Side-chain choices in a minibinder against fluorescence recovery protein

A surface that mixes oily and charged side chains poses a double problem: a binder must cover the nonpolar groups without stripping water from charges that then have no partner. The mostly helical site considered here, on the fluorescence recovery protein of Mesorhizobium, is of this kind. The binder has 85 residues and faces the site with its second and third helices. All structures and binding effects described are predictions, not measurements, and may be mistaken.

Target sequence: MNDSSWSASEKKLARHAFDKALEAALAKTMAEFKSKASAVTVPSQMWELEAYLREQRRDIDRTFDYRYSQLLYVFTHLIRAGCLDEKLLAGLSQDKRDVIRRDLAFAAGRPASG

Starting binder: MSKREERIKEDLEDVEELIREVEAAPAEELDERKLDKLIRKIEKVLIKALRSGNKELIERAWKAFDKFMEVVNNKNAELREKLAQ

Computed backbone of the complex, before any changes:
Amino acid sequence: MNDSSWSASEKKLARHAFDKALEAALAKTMAEFKSKASAVTVPSQMWELEAYLREQRRDIDRTFDYRYSQLLYVFTHLIRAGCLDEKLLAGLSQDKRDVIRRDLAFAAGRPASG
Amino acid sequence: MSKREERIKEDLEDVEELIREVEAAPAEELDERKLDKLIRKIEKVLIKALRSGNKELIERAWKAFDKFMEVVNNKNAELREKLAQ
Repeated sequence: MNDSSWSASEKKLARHAFDKALEAALAKTMAEFKSKASAVTVPSQMWELEAYLREQRRDIDRTFDYRYSQLLYVFTHLIRAGCLDEKLLAGLSQDKRDVIRRDLAFAAGRPASG
Repeated sequence: MSKREERIKEDLEDVEELIREVEAAPAEELDERKLDKLIRKIEKVLIKALRSGNKELIERAWKAFDKFMEVVNNKNAELREKLAQ
């Protein structure tokens, strides 16, 4: 599948939403790193801090996949994780919004309506 | 390497040099406005790298992000210690 199923305005919206979610994830990582770093008193806590950053990197690398075939799944995951405000996706076509809503309902253990 | 990836590599080289300059500077000479500008540059290149899907560029961008955070944290600790004297 190519990117032809996404309009030019939808591509801009997707880029904006992706970038905003990533900015939020990086801001959270930076804030938690600063908090943990200020509390370090022994060498083993430095090792834990490095492990924390490595795990955050893995999580971001697994989550933030910018292929158009994957973006609806990515956005669904980011909304569930609290990293993306669903309102940023309001300009997507109804078909794409319906896929996201259905997947959110399924992940919450509710059957999709309709 | 695509033109987009070449630009990401150039941006990485720029931020890496700026990080080295911050690391070399005395903590009391660091300007909060310059540090904020640098972290914004690092975030932008990391976002571009992630969108590219190029693992080598992503790894390099992450190393720059991690190094910057370590350097700034160390500089802040140095400044706080000097001011407490």

The first design puts glutamate in place of Ile39, a residue of the binder's second helix that only grazes target Met30. The modelled interface deteriorates sharply. No reliable binding arrangement emerges, perhaps because in this setting the new charge lies beside nonpolar atoms without a partner.

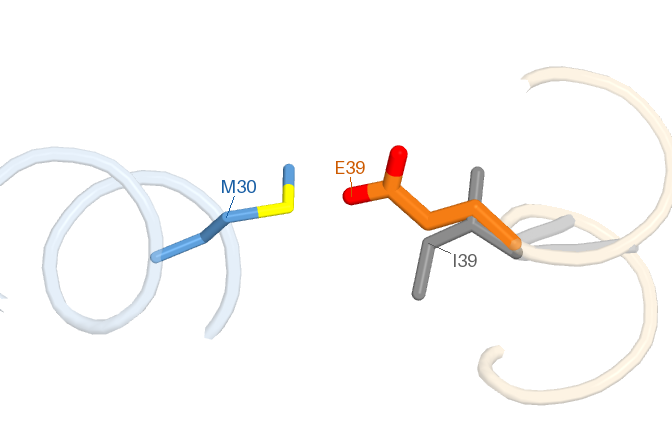
Glutamate in place of Ile39, overlaid on the earlier pose near target Met30, with the old side chain gray, the new one orange and the target blue. Only one of the repeated predictions is pictured each time, with dashes for its possible hydrogen bonds; the text follows the consensus of the predictions, so the two can differ.

Next comes glutamate in place of Trp62, which reaches from the binder's third helix to rest against target Arg57 and Ile60 and hydrogen-bond to Asp61. The edit is computed to be highly unfavorable, and the binder's placement becomes uncertain. A short acid probably cannot replace the broad indole surface, and it may repel target Asp61.

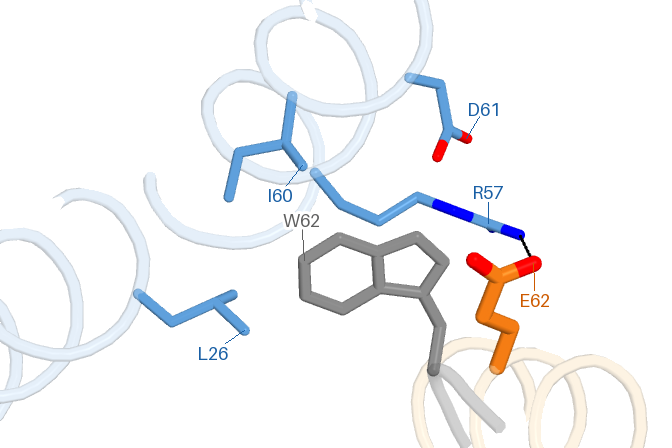
Glutamate in place of Trp62, with target Leu26, Arg57, Ile60 and Asp61.

Farther along that helix, tryptophan in place of Asn73 enlarges a residue that lightly brushes target Phe33 and Ala37. This design is inferior to the start by the score. Without a dependable model of the complex, crowding by the large ring is only a possible explanation.

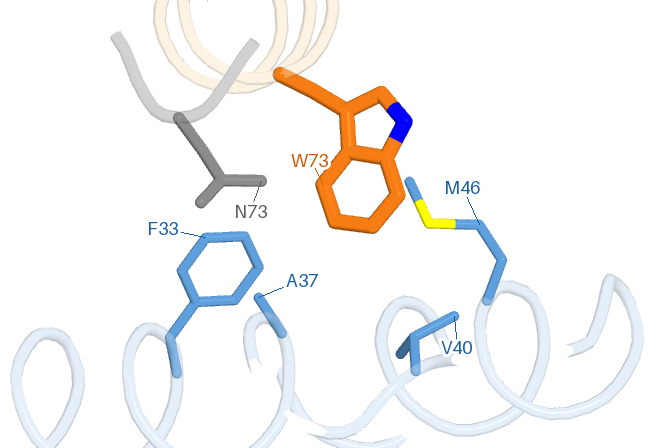
Tryptophan in place of Asn73, with target Phe33, Ala37, Val40 and Met46.

Methionine in place of Arg51 removes a charge with mixed surroundings. The arginine forms a salt bridge with target Asp19 and lies against target Phe18, Tyr66 and the similarly charged Arg15. The predicted effect is strongly negative, and the binder finds no clear position. The salt bridge and packing seem to be worth more than any relief from repulsion.

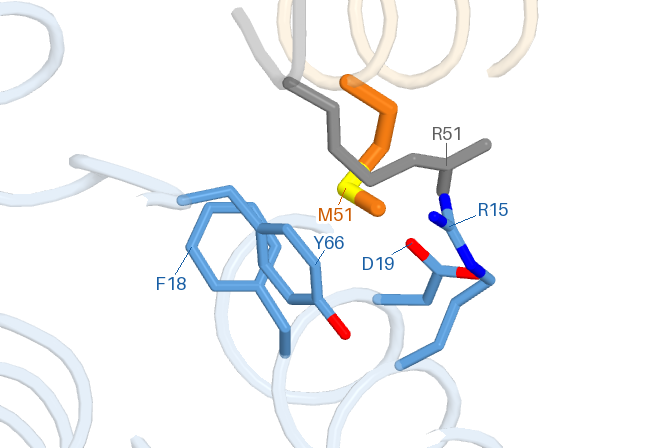
Methionine in place of Arg51, with target Arg15, Phe18, Asp19 and Tyr66.

Phenylalanine in place of Trp62 offers a smaller aromatic ring where the indole meets target Arg57, Ile60 and Asp61. It is heavily disfavored by the calculation, which yields no trustworthy complex. Aromatic character alone appears insufficient: phenylalanine covers less area and lacks the ring NH that can donate a hydrogen bond.

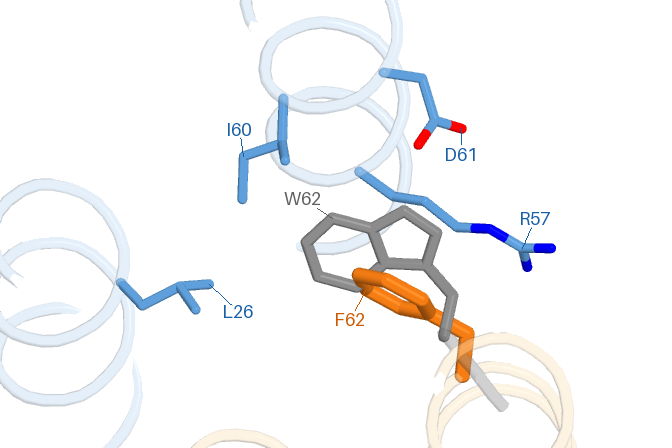
Phenylalanine in place of Trp62, with target Leu26, Arg57, Ile60 and Asp61.

Another design shortens three side chains on the starting binder's second helix, with alanine in place of Glu43, valine in place of Ile47 and valine in place of Leu50. On the target, the glutamate touches Leu26, the isoleucine Asp19 and Leu22, and the leucine Leu22. The modelled interface improves greatly, and all three edits are carried forward in the best design so far.

The binder shifts. Its Ala43 meets target Glu23, Leu26 and Ala27, its Val47 meets target Asp19, Leu22 and Glu23, and its Val50 has no lasting contact. Target Lys34 gains salt bridges from binder Glu32 and Asp36 and packing from binder Leu35. In exchange, binder Arg51 leaves target Phe18 and Tyr66, and binder Trp62 leaves target Ile60. Smaller side chains plausibly let the helices settle together differently, although this design cannot divide the credit among its edits.

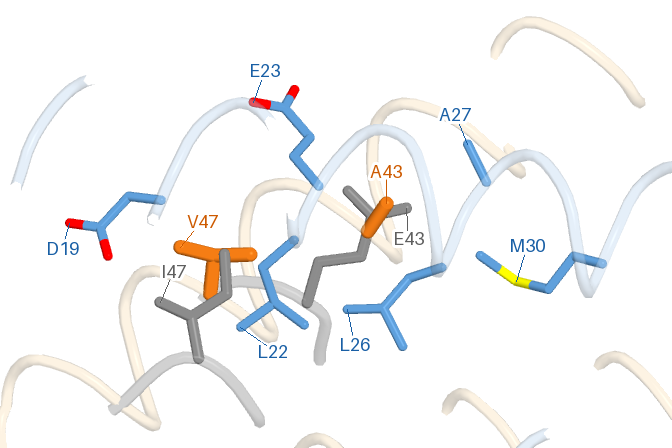
Valine in place of Ile47 and alanine in place of Glu43, with target Asp19, Leu22, Glu23, Leu26 and Ala27.

On this new background, tyrosine in place of Glu32 exchanges an acid paired with target Lys34 for a neutral ring. The result is far inferior by the score, with no well-defined placement. Loss of the salt bridge may contribute, as may the bulk of the ring.

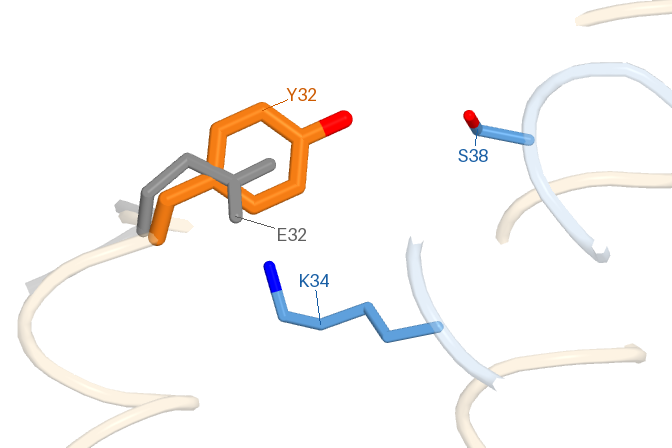
Tyrosine in place of Glu32, overlaid on the earlier pose near target Lys34 and Ser38.

Isoleucine in place of Val47 restores a single carbon to a side chain touching target Asp19, Leu22 and Glu23. The edit is computed to be very unfavorable. Isoleucine keeps the same neighbors, but the binder moves: its Val50 and Arg51 gain packing around target Phe18, while its Glu32 and Leu35 lose target Lys34 and its Ile39 loses target Ala27. This reversal shows that valine matters in its own right, probably because side-chain size here sets how the helix sits.

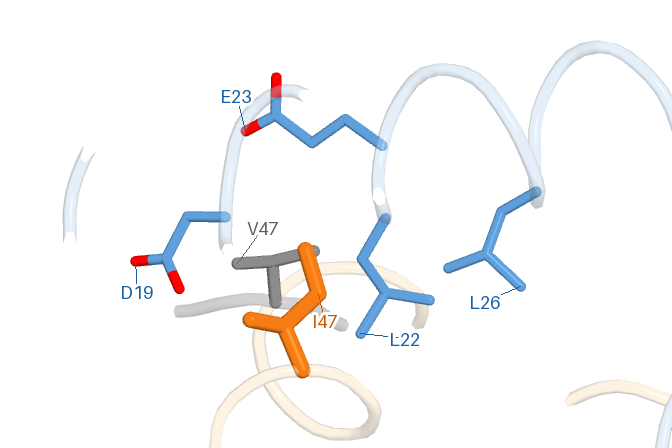
Isoleucine in place of Val47, with target Asp19, Leu22, Glu23 and Leu26.

Glutamate in place of Ala43 returns the starting residue to a spot where alanine contacts target Glu23, Leu26 and Ala27. The modelled interface deteriorates markedly. Of these contacts glutamate keeps only Leu26, and the shifted binder gains packing at target Phe18 and Leu22 while its Glu32, Leu35 and Asp36 all release target Lys34. A long acid likely suits neither the narrow space nor the nearby target Glu23.

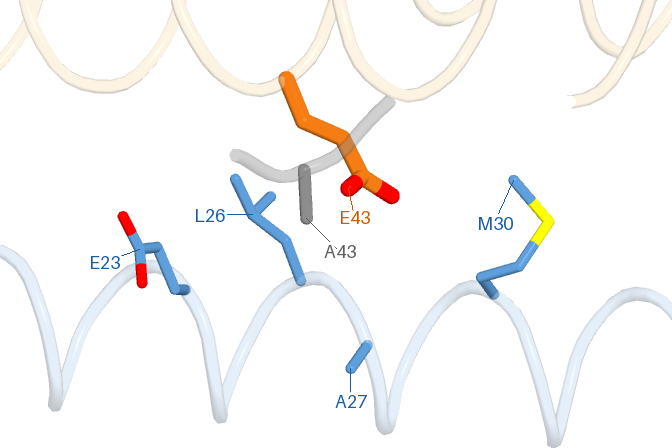
Glutamate in place of Ala43, with target Glu23, Leu26, Ala27 and Met30.

The next design combines aspartate in place of Leu35, tyrosine in place of Met69 and tyrosine in place of Asn73. On the target, the leucine rests on Lys34, the methionine lies among Met30, Phe33 and Leu53, and the asparagine just reaches Ala37 and Leu49. Together the edits are strongly disfavored by the calculation, and the binding geometry is unresolved. Lost nonpolar packing and crowding by the rings are both plausible, but no single edit can be blamed.

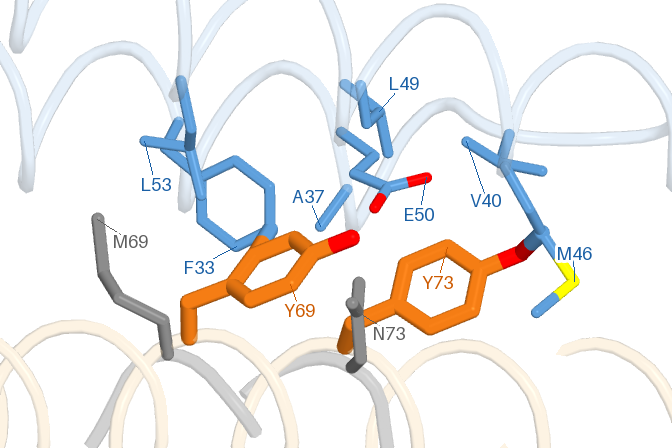
Tyrosines in place of Met69 and Asn73, with target residues including Phe33, Ala37, Leu49 and Leu53.

Glutamate in place of Ile39 now appears on the best design so far, where the isoleucine contacts target Ala27, Met30, Ala31 and Lys34. The predicted effect is positive, and Glu39 is carried forward with Ala43, Val47 and Val50. The glutamate lies against target Met30 and forms a salt bridge with target Lys34, which binder Glu32, Leu35 and Asp36 give up. Binder Val50 gains target Phe18 and Leu22, and binder Arg51 regains Phe18.

Pairing with the lysine from position 39 may let the helix hold both ends of the site at once. The same edit fares very poorly in the starting binder, so its value depends on the residues around it.

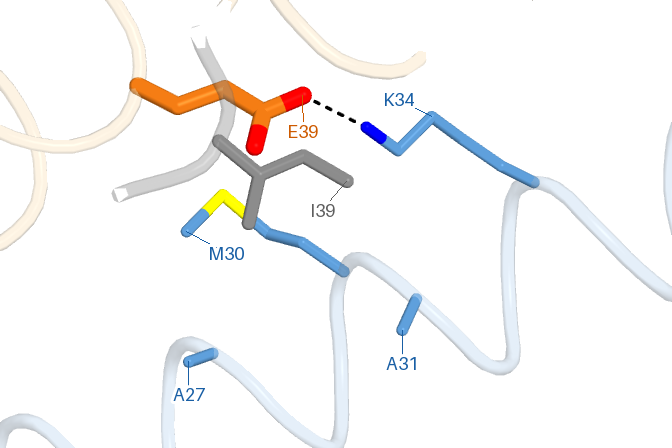
Glutamate in place of Ile39, with target Ala27, Met30, Ala31 and Lys34.

Valine in place of Arg51 shortens a residue that now touches target Arg15, Phe18 and Tyr66 and pairs with Asp19. By the score this design is far inferior, and it has no convincing docked arrangement. Together with the methionine result, this suggests that a nonpolar side chain cannot substitute for arginine's reach and charge.

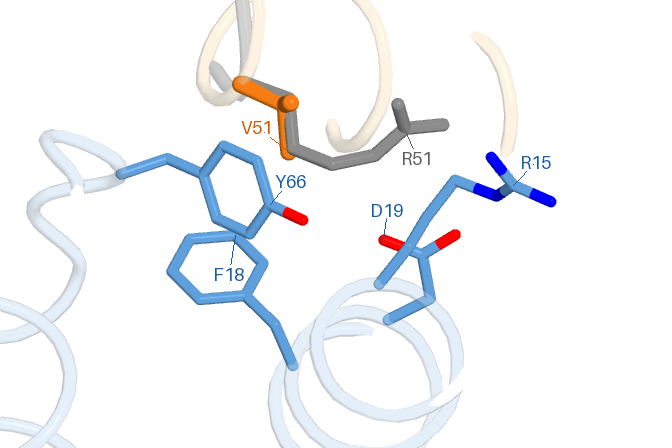
Valine in place of Arg51, overlaid on the earlier pose with target Arg15, Phe18, Asp19 and Tyr66.

Tyrosine in place of Phe65 adds a hydroxyl to a third-helix ring lying against target Thr29 and Met30. The change is computed to be severely unfavorable. The binder adopts a different pose, with the new ring beside target Tyr66 and Tyr68. The original location may offer the hydroxyl neither room nor a hydrogen-bond partner.

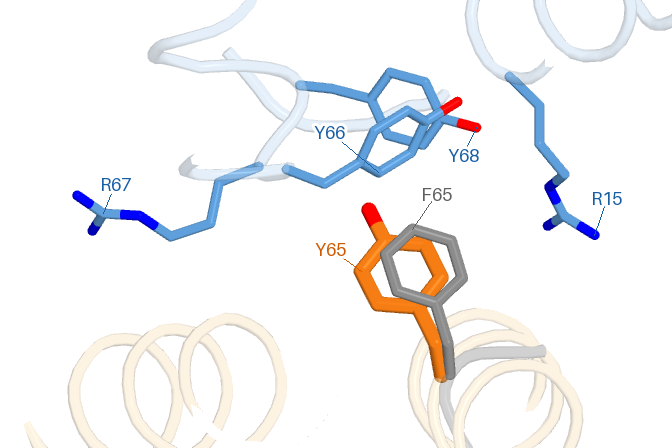
Tyrosine in place of Phe65, with the old binder overlaid on the new pose near target Arg15, Tyr66, Arg67 and Tyr68.

At the adjacent binder position, methionine in place of Asp66 removes a charge that makes only glancing contact with target Leu53. The predicted effect is large and negative. The binder docks another way, with the methionine against target Leu26. An added nonpolar patch may encourage a competing arrangement, although the contacts do not reveal what the aspartate contributes.

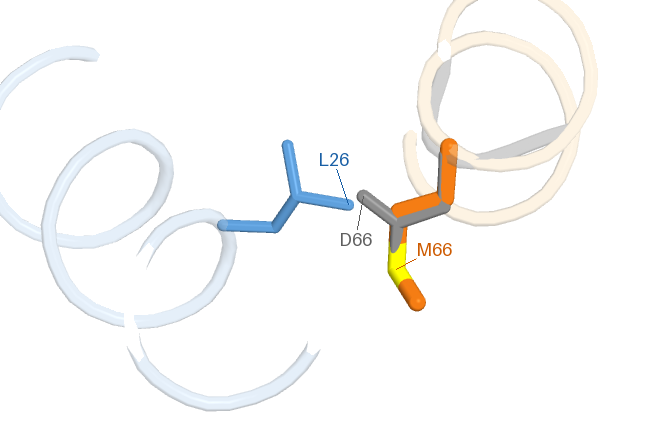
Methionine in place of Asp66, with the old binder overlaid on the new pose near target Leu26.

A design spanning both helices has tryptophan in place of Ala43, isoleucine in place of Leu46 and tryptophan in place of Asp66. The alanine and leucine both contact target Leu26, while the aspartate skims target Leu53. The modelled interface deteriorates greatly, leaving the binder's position in doubt. Tryptophan at 43 would plausibly overfill a space suited to alanine, but the other edits may share responsibility.

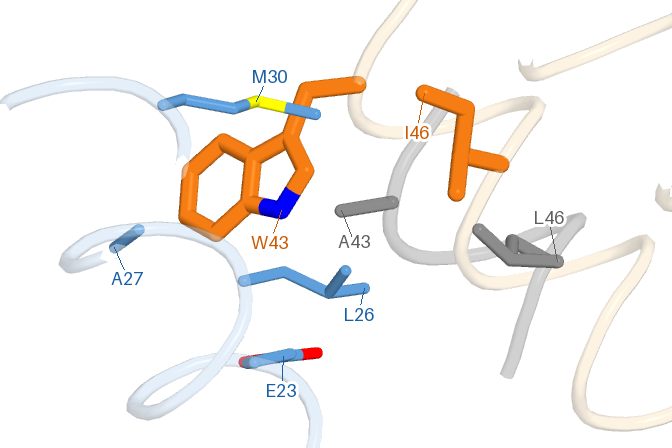
Tryptophan in place of Ala43 and isoleucine in place of Leu46, with target Glu23, Leu26, Ala27 and Met30.

Isoleucine in place of Glu39, histidine in place of Lys44 and phenylalanine in place of Val47 come together next. On the target, the glutamate touches Met30 and pairs with Lys34, the lysine pairs with Glu23, and the valine contacts Asp19 and Leu22. The calculation strongly disfavors the combination. Binder Ile39 meets target Met30, Phe33 and Lys34, binder His44 has no persistent partner, and binder Phe47 meets target Asp19, Leu22 and Glu23. Contacts form elsewhere, including a salt bridge from binder Asp36 to target Lys34, but they apparently cannot offset the removed charge pairs and the packing lost at target Phe18 and Tyr66.

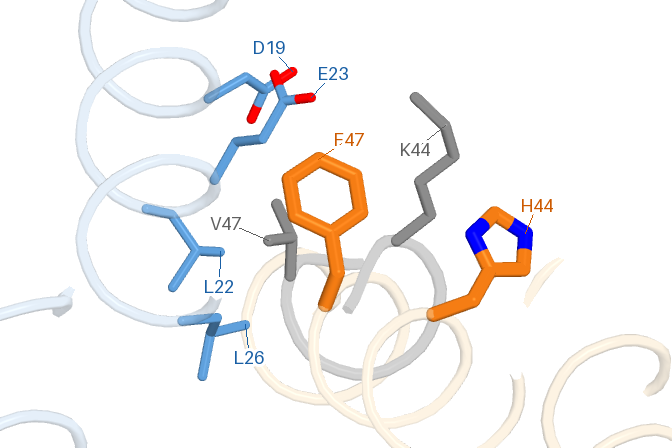
Phenylalanine in place of Val47 and histidine in place of Lys44, with target Asp19, Leu22, Glu23 and Leu26.

Lysine in place of Val47 brings a positive charge to a position touching target Asp19 and Leu22. It is much inferior by the score. The binder takes a different pose, in which the lysine hydrogen-bonds to the backbone of target Asp61 and leans on target Tyr66. As with isoleucine, the side chain is probably too large for the original fit, despite the acid nearby.

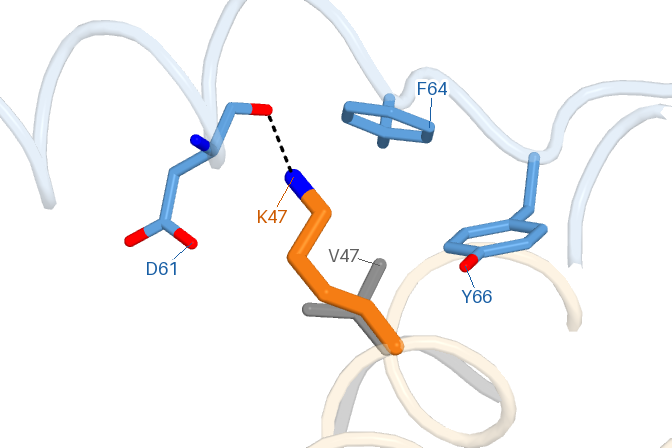
Lysine in place of Val47, with the old binder overlaid on the new pose near target Asp61, Phe64 and Tyr66.

Another design has methionine in place of Asp36, isoleucine in place of Glu39 and proline in place of Asp66. Binder Asp36 has no stable target contact at this stage, Glu39 engages target Met30 and Lys34, and Asp66 scarcely reaches target Leu53. The set is computed to be highly unfavorable and gives no credible complex. Proline may distort the third helix and isoleucine cannot form a salt bridge, but these effects are not separated.

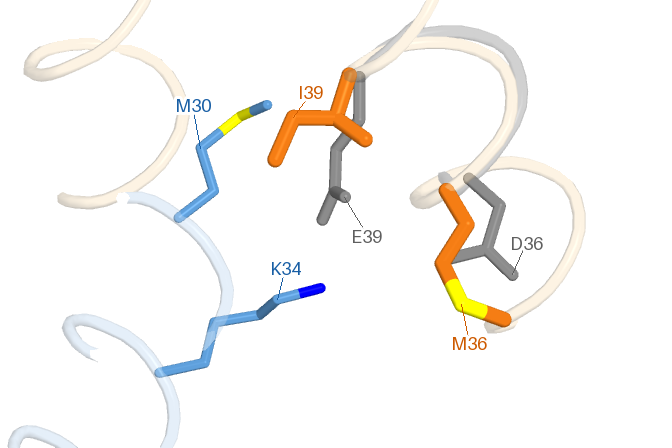
Isoleucine in place of Glu39 and methionine in place of Asp36, overlaid on the earlier pose near target Met30 and Lys34.

Phenylalanine in place of Asn73 sets a nonpolar ring where the asparagine now rests against target Phe33. The predicted effect is strongly negative. The ring contacts target Phe33, Ala37, Val40, Met46 and Leu49, an apparently good match that does not explain the result. Touching more of the target does not guarantee a better design.

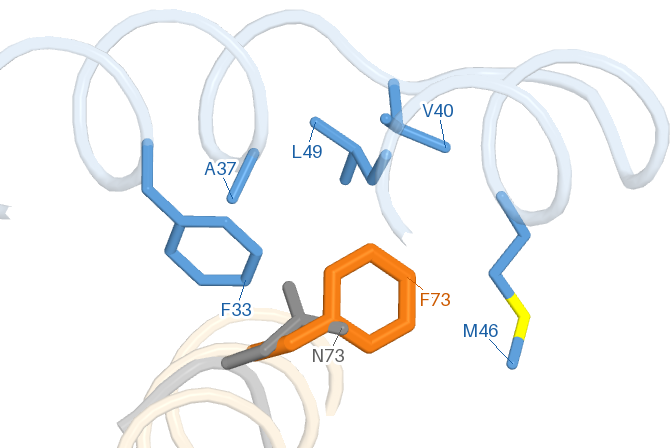
Phenylalanine in place of Asn73, with target Phe33, Ala37, Val40, Met46 and Leu49.

The best design overall carries Glu39, Ala43, Val47 and Val50. It is far superior to the start by the score, and its interface is predicted with confidence.

Final binder: MSKREERIKEDLEDVEELIREVEAAPAEELDERKLDKLERKIAKVLVKAVRSGNKELIERAWKAFDKFMEVVNNKNAELREKLAQ

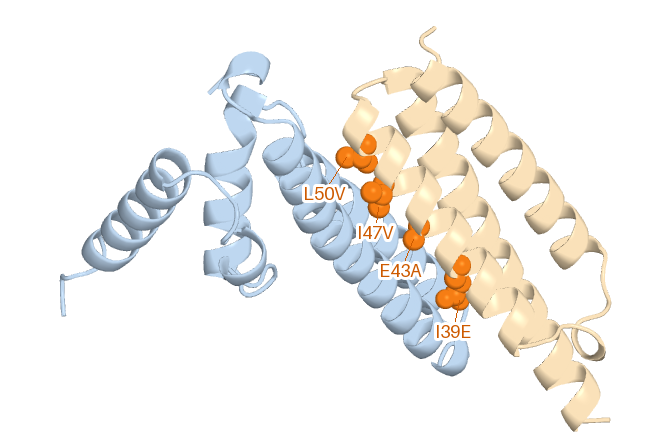
The final complex, with the target pale blue, the binder pale orange and the side chains that differ from the start as orange spheres.

The predictions favor a binder whose second helix presents compact nonpolar side chains at its center: Ala43 beside Leu46 on target Leu26, Val47 on target Asp19 and Leu22, and Val50 on target Phe18, Leu22 and Phe64. Matched charges accompany them, with Lys44 to target Glu23, Arg51 to target Asp19 and, once the smaller central residues are present, Glu39 to target Lys34. Binder positions 44, 46 and 50 are never varied alone, so their individual needs are less certain.

On the binder's third helix, the predictions favor Trp62, which covers target Leu26, Arg57 and Ile60 and hydrogen-bonds to Asp61, while binder Glu59 pairs with target Arg57. Binder Phe65 and Met69 supply nonpolar packing across target Thr29, Met30 and Phe33, with small polar residues retained at 66 and 73. The edits to avoid, by these predictions, are larger side chains at binder positions 43 and 47, nonpolar replacements for Arg51 or Asp66, loss of the indole at 62, a hydroxyl on the ring at 65 and aromatic bulk at 73.